The target is a PadR-type transcription regulator protein from unclassified archaea, with the sequence: MGIISISEEKSLMFDVVKKISRNNNYLIKEYDLSKILIGIDKESRGEFVLTPVIEGLEGLTTPQLYTVIQDFTIYSIIRELEEGKKAYTLTNEGNEYIKEKIAEINLHNPKLYNKFSSIADSVISKYFSK

The starting design is a 67-residue minibinder: NKPMSPEEFKRRFNALMQELQARATGGEPVEGEEVPQSEWPKFSAEDFKEFERKFRELMREYRRSRQ

Backbone model:
């Protein structure tokens, strides 16, 4: 797999968030997202998430979590359920934006998208089947 | 007073990330430019926790400015 652009990284993260929403009754918790990102990095042997697991204020996490939250907040892709709860839902605008970004990466780099999507599906479905 | 724009929020977030990266490498951050994850250095837990505190303050400021 070649060098992944910043735009591609963001599109792949949109895919993760949409899948979490679908698998968790439309609820996206930061805790779940952090564990799933770590799981994807582990399953892919670092191909998609290169920053190692690190101890944060609330336990093991990845710095990638904060890039995702920041991007989704400024584009109004997610809406926080209650201030400070670190739990979100996708907005209608967010669902449409994610659909566009996934279509773009599937068009321009389908091998990257298909490989990532397969790993993300596996990690996410196992995470929520527990 | 005036609400924080998404552009200002992004700039301040990037500054926090650049600060974190500079502490990890001893190098100079590239102002205003996002760094791909493949180029991120290994962060210390103490520096990362400080980044998290500042991020939460920034998020709170952003939300409250737009009420």
């Amino acid at each position: 797999m070649g060098i992944i652009s910043i735009s591609e990284e963001k599109s792949l993260m949109f895919d993760v968030v949409k899948k979490i929403s679908r698998n968790n009754n439309y609820l996206i918790k930061e805790y779940d997202l952090s564990k799933i990102l770590i799981g994807i990095d582990k399953e892919s042997r670092g191909e998609f998430v290169l920053t190692p697991v690190i101890e944060g204020l609330e336990g093991l996490t990845t710095p990638q979590l904060y890039t995702v939250i920041q991007d989704f907040t400024i584009y109004s892709i997610i809406r926080e359920l209650e201030e400070g709860k670190k739990a979100y839902t996708l907005t209608n605008e967010g669902n449409e934006y994610i659909k566009e970004k996934i279509a773009e990466i599937n068009l321009h780099n389908p091998k990257l998208y298909n490989k990532f999507s397969s790993i993300a599906d596996s990690v996410i479905s196992k995470y929520f089947s527990k | 007073n005036k609400p924080m724009s998404p552009e200002e929020f992004k700039r301040r977030f990037n500054a926090l990330m650049q600060e974190l990266q500079a502490r990890a490498t001893g190098g100079e951050p590239v102002e205003g430019e996002e760094v791909p994850q493949s180029e991120w250095p290994k962060f210390s837990a103490e520096d990362f926790k400080e980044f998290e505190r500042k991020f939460r303050e920034l998020m709170r400021e952003y939300r409250r400015s737009r009420q």

The site centers on a target helix bearing Pro63, Gln64, Tyr66, Thr67, Ile69, Gln70, Thr73 and Ile74. It is flanked by a loop that includes Leu50 through Leu57 and by an acidic patch around Glu80 and Glu83. The binder meets this surface with three helices and nearby loop residues. Every complex described here is a computed model, and every binding outcome is a prediction drawn from such models rather than a measurement.

Q: Binder Arg64, near the end of helix 3, forms a salt bridge with target Glu83. How does Arg64Asn compare with the starting design?

A: It is predicted to bind about as well, and the starting design remains the current lead. The shorter, neutral asparagine only grazes Glu83, which suggests that this salt bridge adds little.

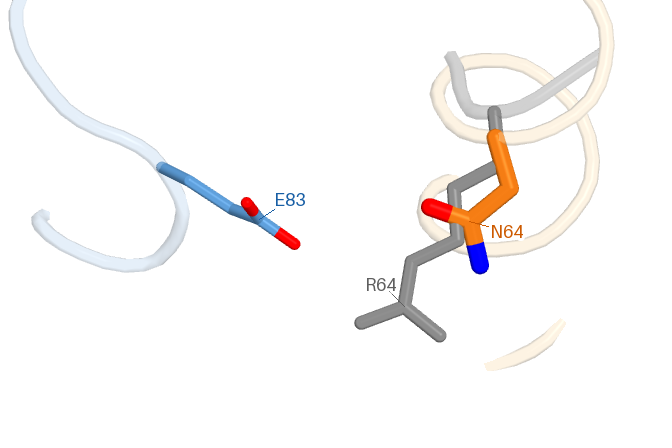
Arg64Asn beside target Glu83, with the old side chain in gray, the new one in orange and the target residue in blue. Dashes in these pictures mark polar contacts in a single prediction; the text goes by what most predictions agree on, which may be fewer bonds.

Q: Binder Ala45, in helix 3, lightly brushes target Ile54 and Glu55. What does Ala45Tyr do?

A: The variant is a far poorer predicted binder, and the edit is dropped. The model cannot place the binder reliably, so no new contacts can be read. A rigid aromatic ring may be too bulky this close to the target loop.

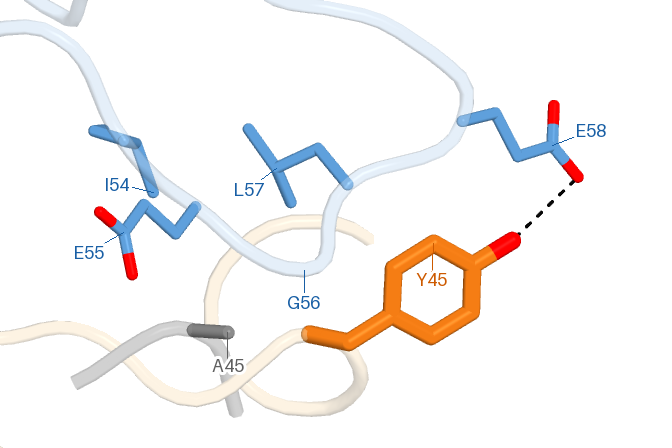
Ala45Tyr with the target stretch from Ile54 to Glu58.

Q: Binder Gln37, in helix 2, lies against target Glu9 and Gln64, hydrogen bonding to Gln64 and, through its own backbone, to Glu9. How does Gln37Phe fare?

A: The calculation strongly disfavors it, and glutamine stays. No dependable bound arrangement emerges. Phenylalanine is larger and lacks the amide's hydrogen bonding groups, so it probably suits these polar neighbors poorly.

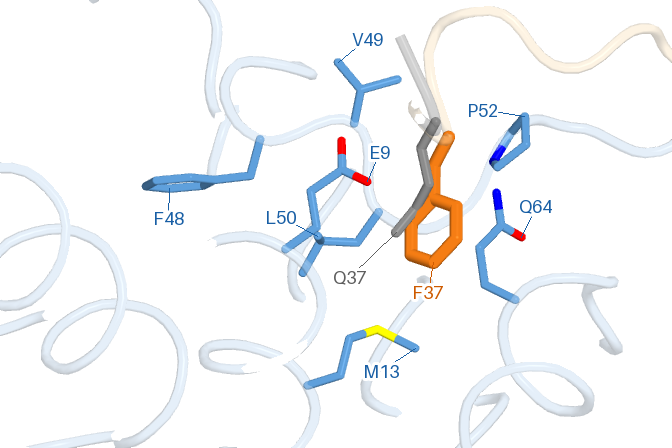
Gln37Phe among target residues including Glu9, Leu50, Pro52 and Gln64.

Q: Binder Ser38, also in helix 2, makes only glancing contact with target Glu9. What follows from Ser38Glu?

A: This variant is predicted to bind better and becomes the current lead. The glutamate merely skims target Ile3. Elsewhere, binder Trp40 gains packing against target Pro52, and binder Phe43 against target Ile54, while binder Pro36 and Gln37 lose their packing against target Ile6 and Gln64, respectively. Glutamate suits a helix better than serine does, so the benefit may come from how helix 2 settles.

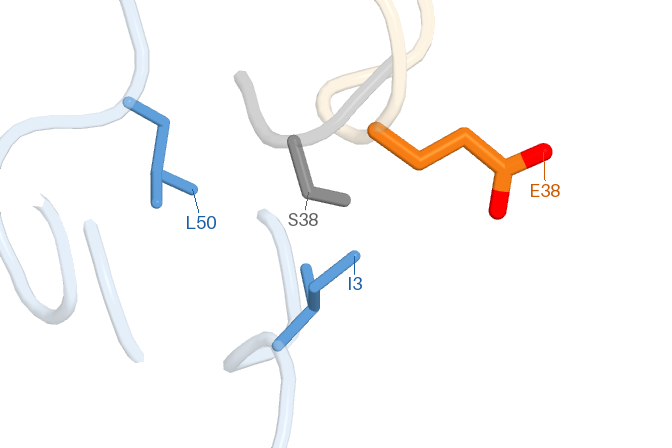
Ser38Glu with target Ile3 and Leu50.

Q: Binder Phe55, midway along helix 3, rests on target Tyr66 and Ile69. What is the effect of Phe55Leu?

A: Predicted binding is far worse, so phenylalanine is retained. The modeled complex is too uncertain to show what leucine touches. Both side chains are hydrophobic, which suggests that the ring's size and flat face matter here.

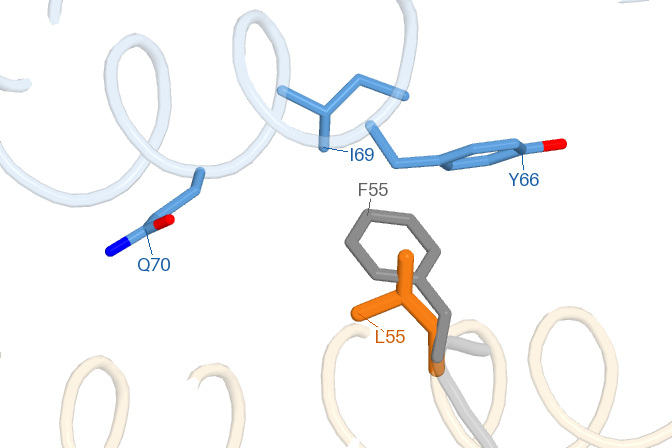
Phe55Leu with target Tyr66, Ile69 and Gln70.

Q: Binder Phe13, in helix 1, covers target Tyr66, Thr67 and Gln70. How does Phe13Ala compare with the current lead?

A: It is a much poorer predicted binder and is set aside. Alanine reaches only Gln70, and binder Trp40 loses contact with target Thr51. Some contacts appear: binder Phe9 meets target Thr73, binder Asn14 hydrogen bonds to target Gln70, and binder Phe55 leans on that same glutamine. These apparently cannot replace a ring spread across the central helix.

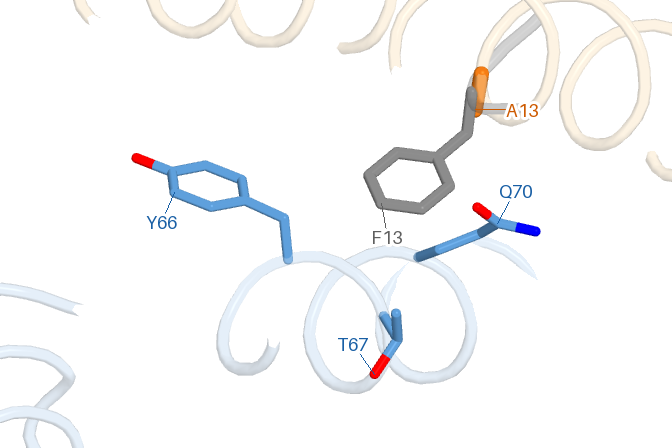
Phe13Ala with target Tyr66, Thr67 and Gln70.

Q: Binder Ala45 still sits just within reach of target Ile54 and Glu55. What happens with Ala45Gln?

A: Predicted binding is essentially unchanged, and the current lead keeps alanine. Glutamine packs against Glu55, while binder Phe43 loses its contact with target Ile54. A flexible side chain can probably adapt where tyrosine's ring cannot, though it brings no net gain.

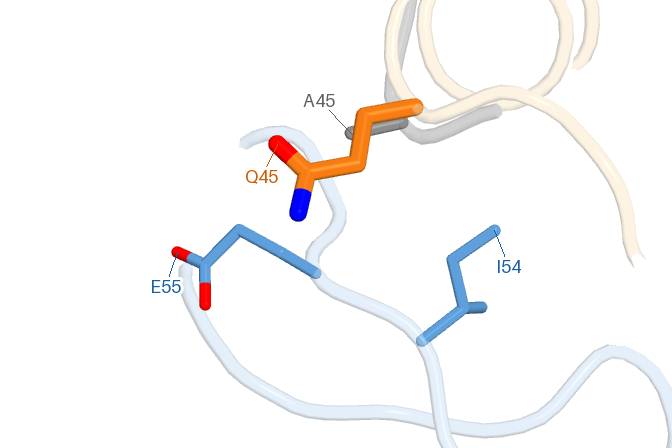
Ala45Gln with target Ile54 and Glu55.

Q: Binder Pro41, in helix 2, has marginal contact with target Pro52. How does Pro41Ala fare?

A: The calculation favors it, and the edit joins Ser38Glu in the current lead. Alanine's own contact with Pro52 is just as marginal. However, binder Trp40 gains packing against target Gln64, binder Arg60 meets target Glu83, and binder Arg63 hydrogen bonds to the backbone of target Glu80. Removing proline's backbone constraint may let the binder seat itself more comfortably.

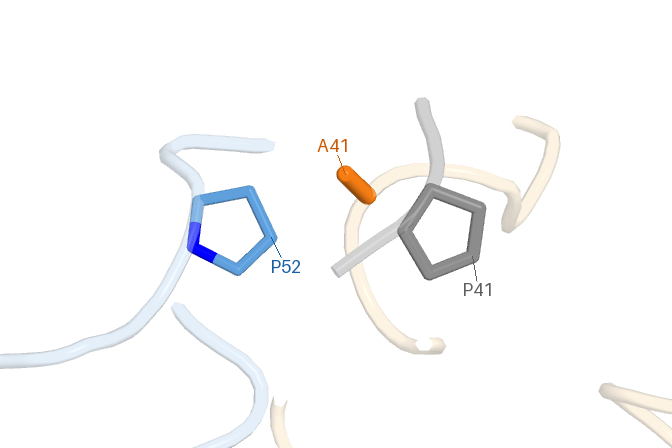
Pro41Ala with target Pro52.

Q: In the current lead, binder Gln37 hydrogen bonds to target Glu9 and lies against target Leu50. What does Gln37Tyr do?

A: The variant is predicted to bind worse and is not kept. Tyrosine packs against target Ile6 and Leu50, but the hydrogen bond to Glu9 is gone. Together with the phenylalanine result, this suggests that a slender polar side chain fits here better than an aromatic one.

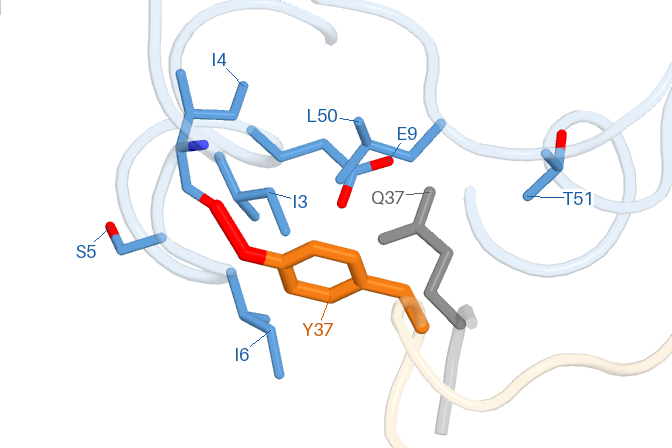
Gln37Tyr among target residues including Ile6, Glu9 and Leu50.

Q: Binder Gln21, in helix 1, makes no consistent contact with the target. What is the effect of Gln21Leu?

A: The result is a better predicted binder, so the current lead now carries Ser38Glu + Pro41Ala + Gln21Leu. Leucine makes no consistent target contact either, and the interface does not explain the gain. It might stabilize the binder's own helix or internal packing.

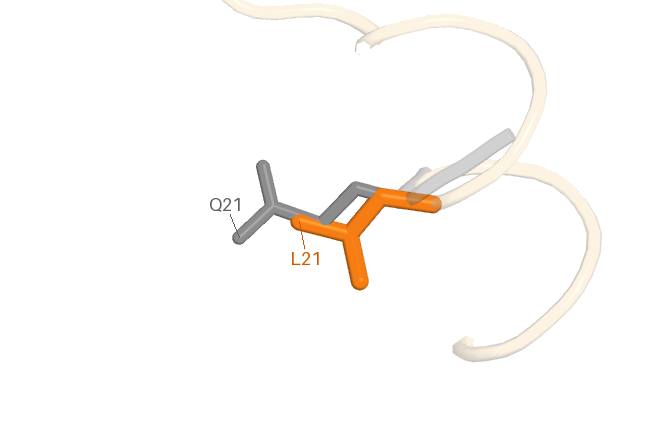
Gln21Leu, with no target residue near enough to be drawn.

Q: Binder Arg60, in helix 3, lies against target Glu83 and forms a salt bridge with it. What follows from Arg60Gly?

A: The calculation rates the two designs about equally, and arginine stays. Glycine has only faint contact with Glu83. As at binder position 64, the charge pair seems dispensable, perhaps because water competes well for exposed charges.

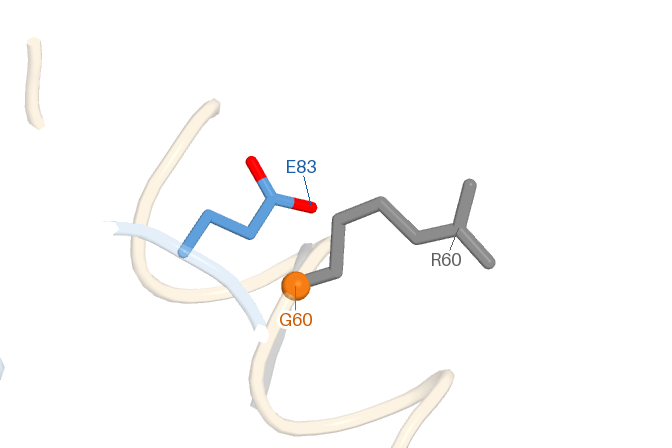
Arg60Gly with target Glu83.

Q: Binder Phe48, in helix 3, nestles among target Ile54, Thr61, Pro63 and Tyr66. How does Phe48Pro compare?

A: It is predicted to bind far worse and is discarded. Proline touches target Ile54 and Glu55 but misses the central helix. Binder Trp40 also loses target Pro52, and binder Lys49 loses target Glu55 and Gly56, although binder Gln37 picks up target Ile6. Both the missing ring and proline's tendency to distort helices are plausible causes, and this variant cannot separate them.

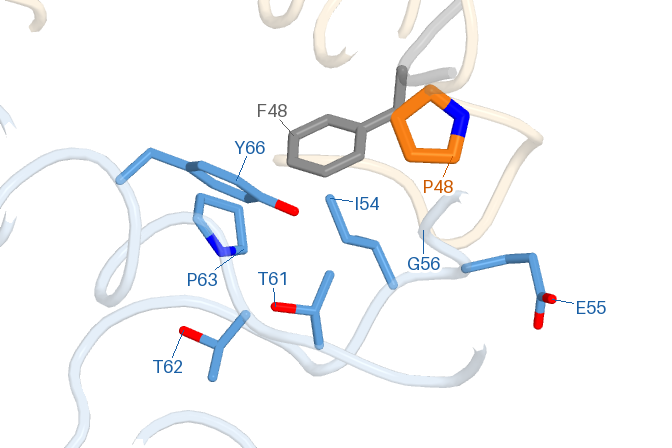
Phe48Pro among target residues including Ile54, Glu55, Thr61, Pro63 and Tyr66.

Q: Binder Lys49, in helix 3, runs along target Glu55, Gly56 and Leu57. What happens with Lys49Ala?

A: Predicted binding hardly moves, and the current lead stands. Alanine keeps only the Leu57 contact, and binder Arg63 no longer packs against target Glu82. The lysine's long reach along the loop appears to contribute little.

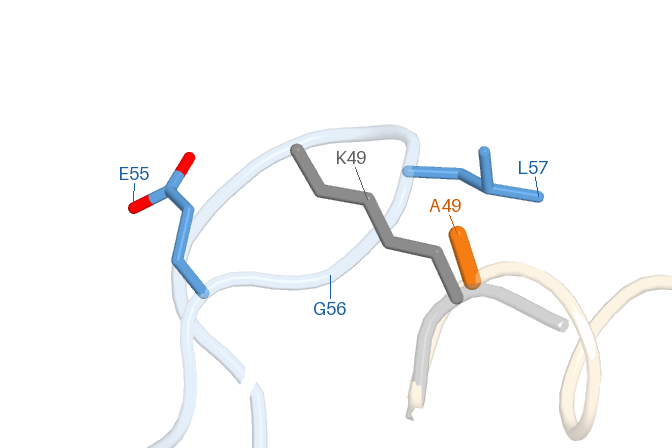
Lys49Ala with target Glu55, Gly56 and Leu57.

Q: Binder Glu52, in helix 3, contacts target Gly56, Leu57 and Tyr66, hydrogen bonding to Tyr66 and to the Leu57 backbone. How does Glu52His fare?

A: It is heavily disfavored by the calculation, so glutamate remains. Histidine still touches Leu57 and Tyr66 but makes neither hydrogen bond, and binder Lys49 loses contact with target Glu55 and Gly56. The carboxylate probably bridges the target's loop and helix with a geometry that histidine cannot copy.

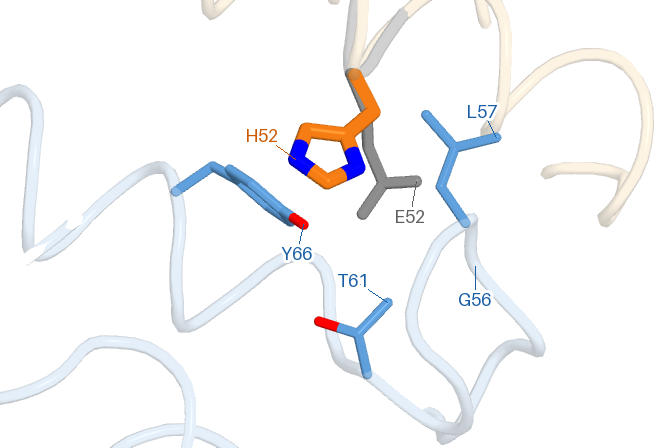
Glu52His with target Gly56, Leu57, Thr61 and Tyr66.

Q: Binder Arg63, late in helix 3, forms a salt bridge with target Glu80, hydrogen bonds to its backbone, and rests on target Glu82 and Glu83. What does Arg63Lys do?

A: The variant is a comparable predicted binder and does not replace the current lead. Lysine only brushes these glutamates, and binder Phe9 loses contact with target Thr73. Either a nearby positive charge is enough, or this edge of the site matters little.

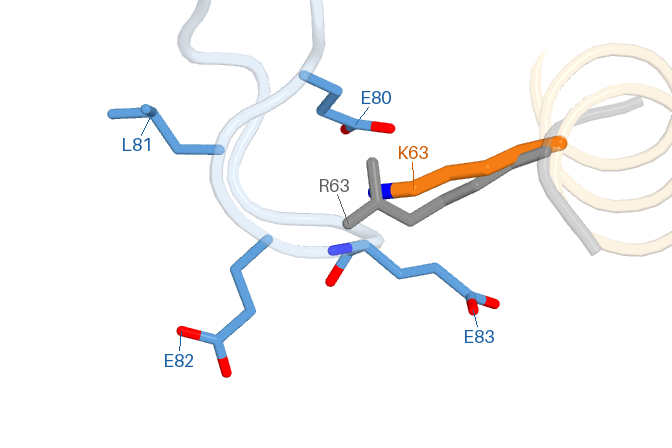
Arg63Lys with target Glu80, Leu81, Glu82 and Glu83.

Q: Binder Phe43, in the loop between helices 2 and 3, lies across target Ile54 and Pro63. What is the effect of Phe43Ile?

A: Predicted binding falls sharply, and the edit is not adopted. Isoleucine holds Ile54 but misses Pro63. Binder Trp40 loses target Gln64 and Thr67, and binder Arg60 stops packing against target Glu83, while binder Phe48 gains target Gly56. The shorter, branched side chain likely cannot span the same surface or support the nearby tryptophan.

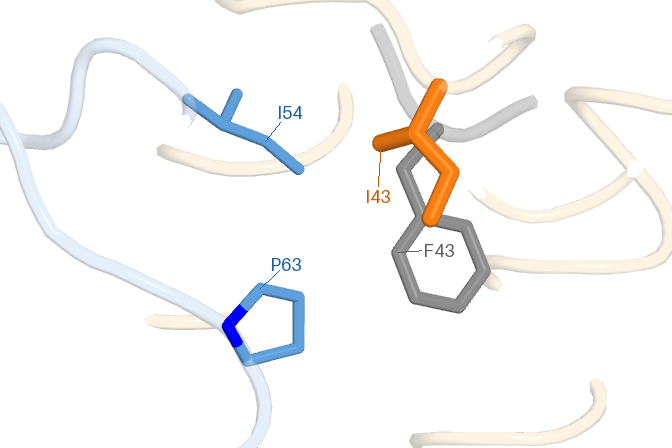
Phe43Ile with target Ile54 and Pro63.

The best design overall is Gln21Leu + Ser38Glu + Pro41Ala, which is predicted to bind far better than the start and has a confidently modeled interface. Its sequence is: NKPMSPEEFKRRFNALMQELLARATGGEPVEGEEVPQEEWAKFSAEDFKEFERKFRELMREYRRSRQ

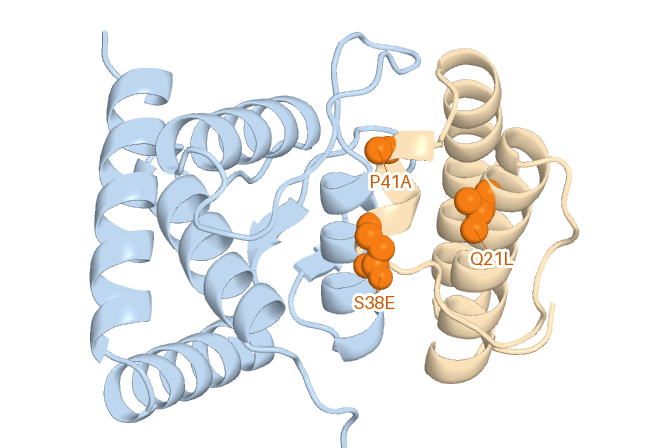
The final complex, with the target in pale blue, the binder in pale orange and the side chains of binder Leu21, Glu38 and Ala41 as orange spheres.

Against this target, the predictions favor aromatic coverage of the central helix and its neighboring loop. Binder Phe13, Phe48 and Phe55 gather around target Tyr66, while binder Phe43 spans target Ile54 and Pro63. Binder Phe9, Trp40 and Phe51 extend this surface, though no edit tests them. The favored polar residues are binder Glu52, which hydrogen bonds to target Tyr66 and the Leu57 backbone, and binder Gln37, which in the final model hydrogen bonds to the backbone of target Leu50.

The calculation also favors leucine at binder position 21, glutamate at 38 and alanine at 41, probably through indirect effects on the binder's shape. Binder Lys49, Arg60, Arg63 and Arg64 each tolerate the single replacement tried. On these predictions, the changes to avoid are aromatic rings at binder positions 37 and 45, loss of the carboxylate at 52, and smaller side chains in place of the phenylalanines at 13, 43, 48 and 55, even when the replacement is hydrophobic.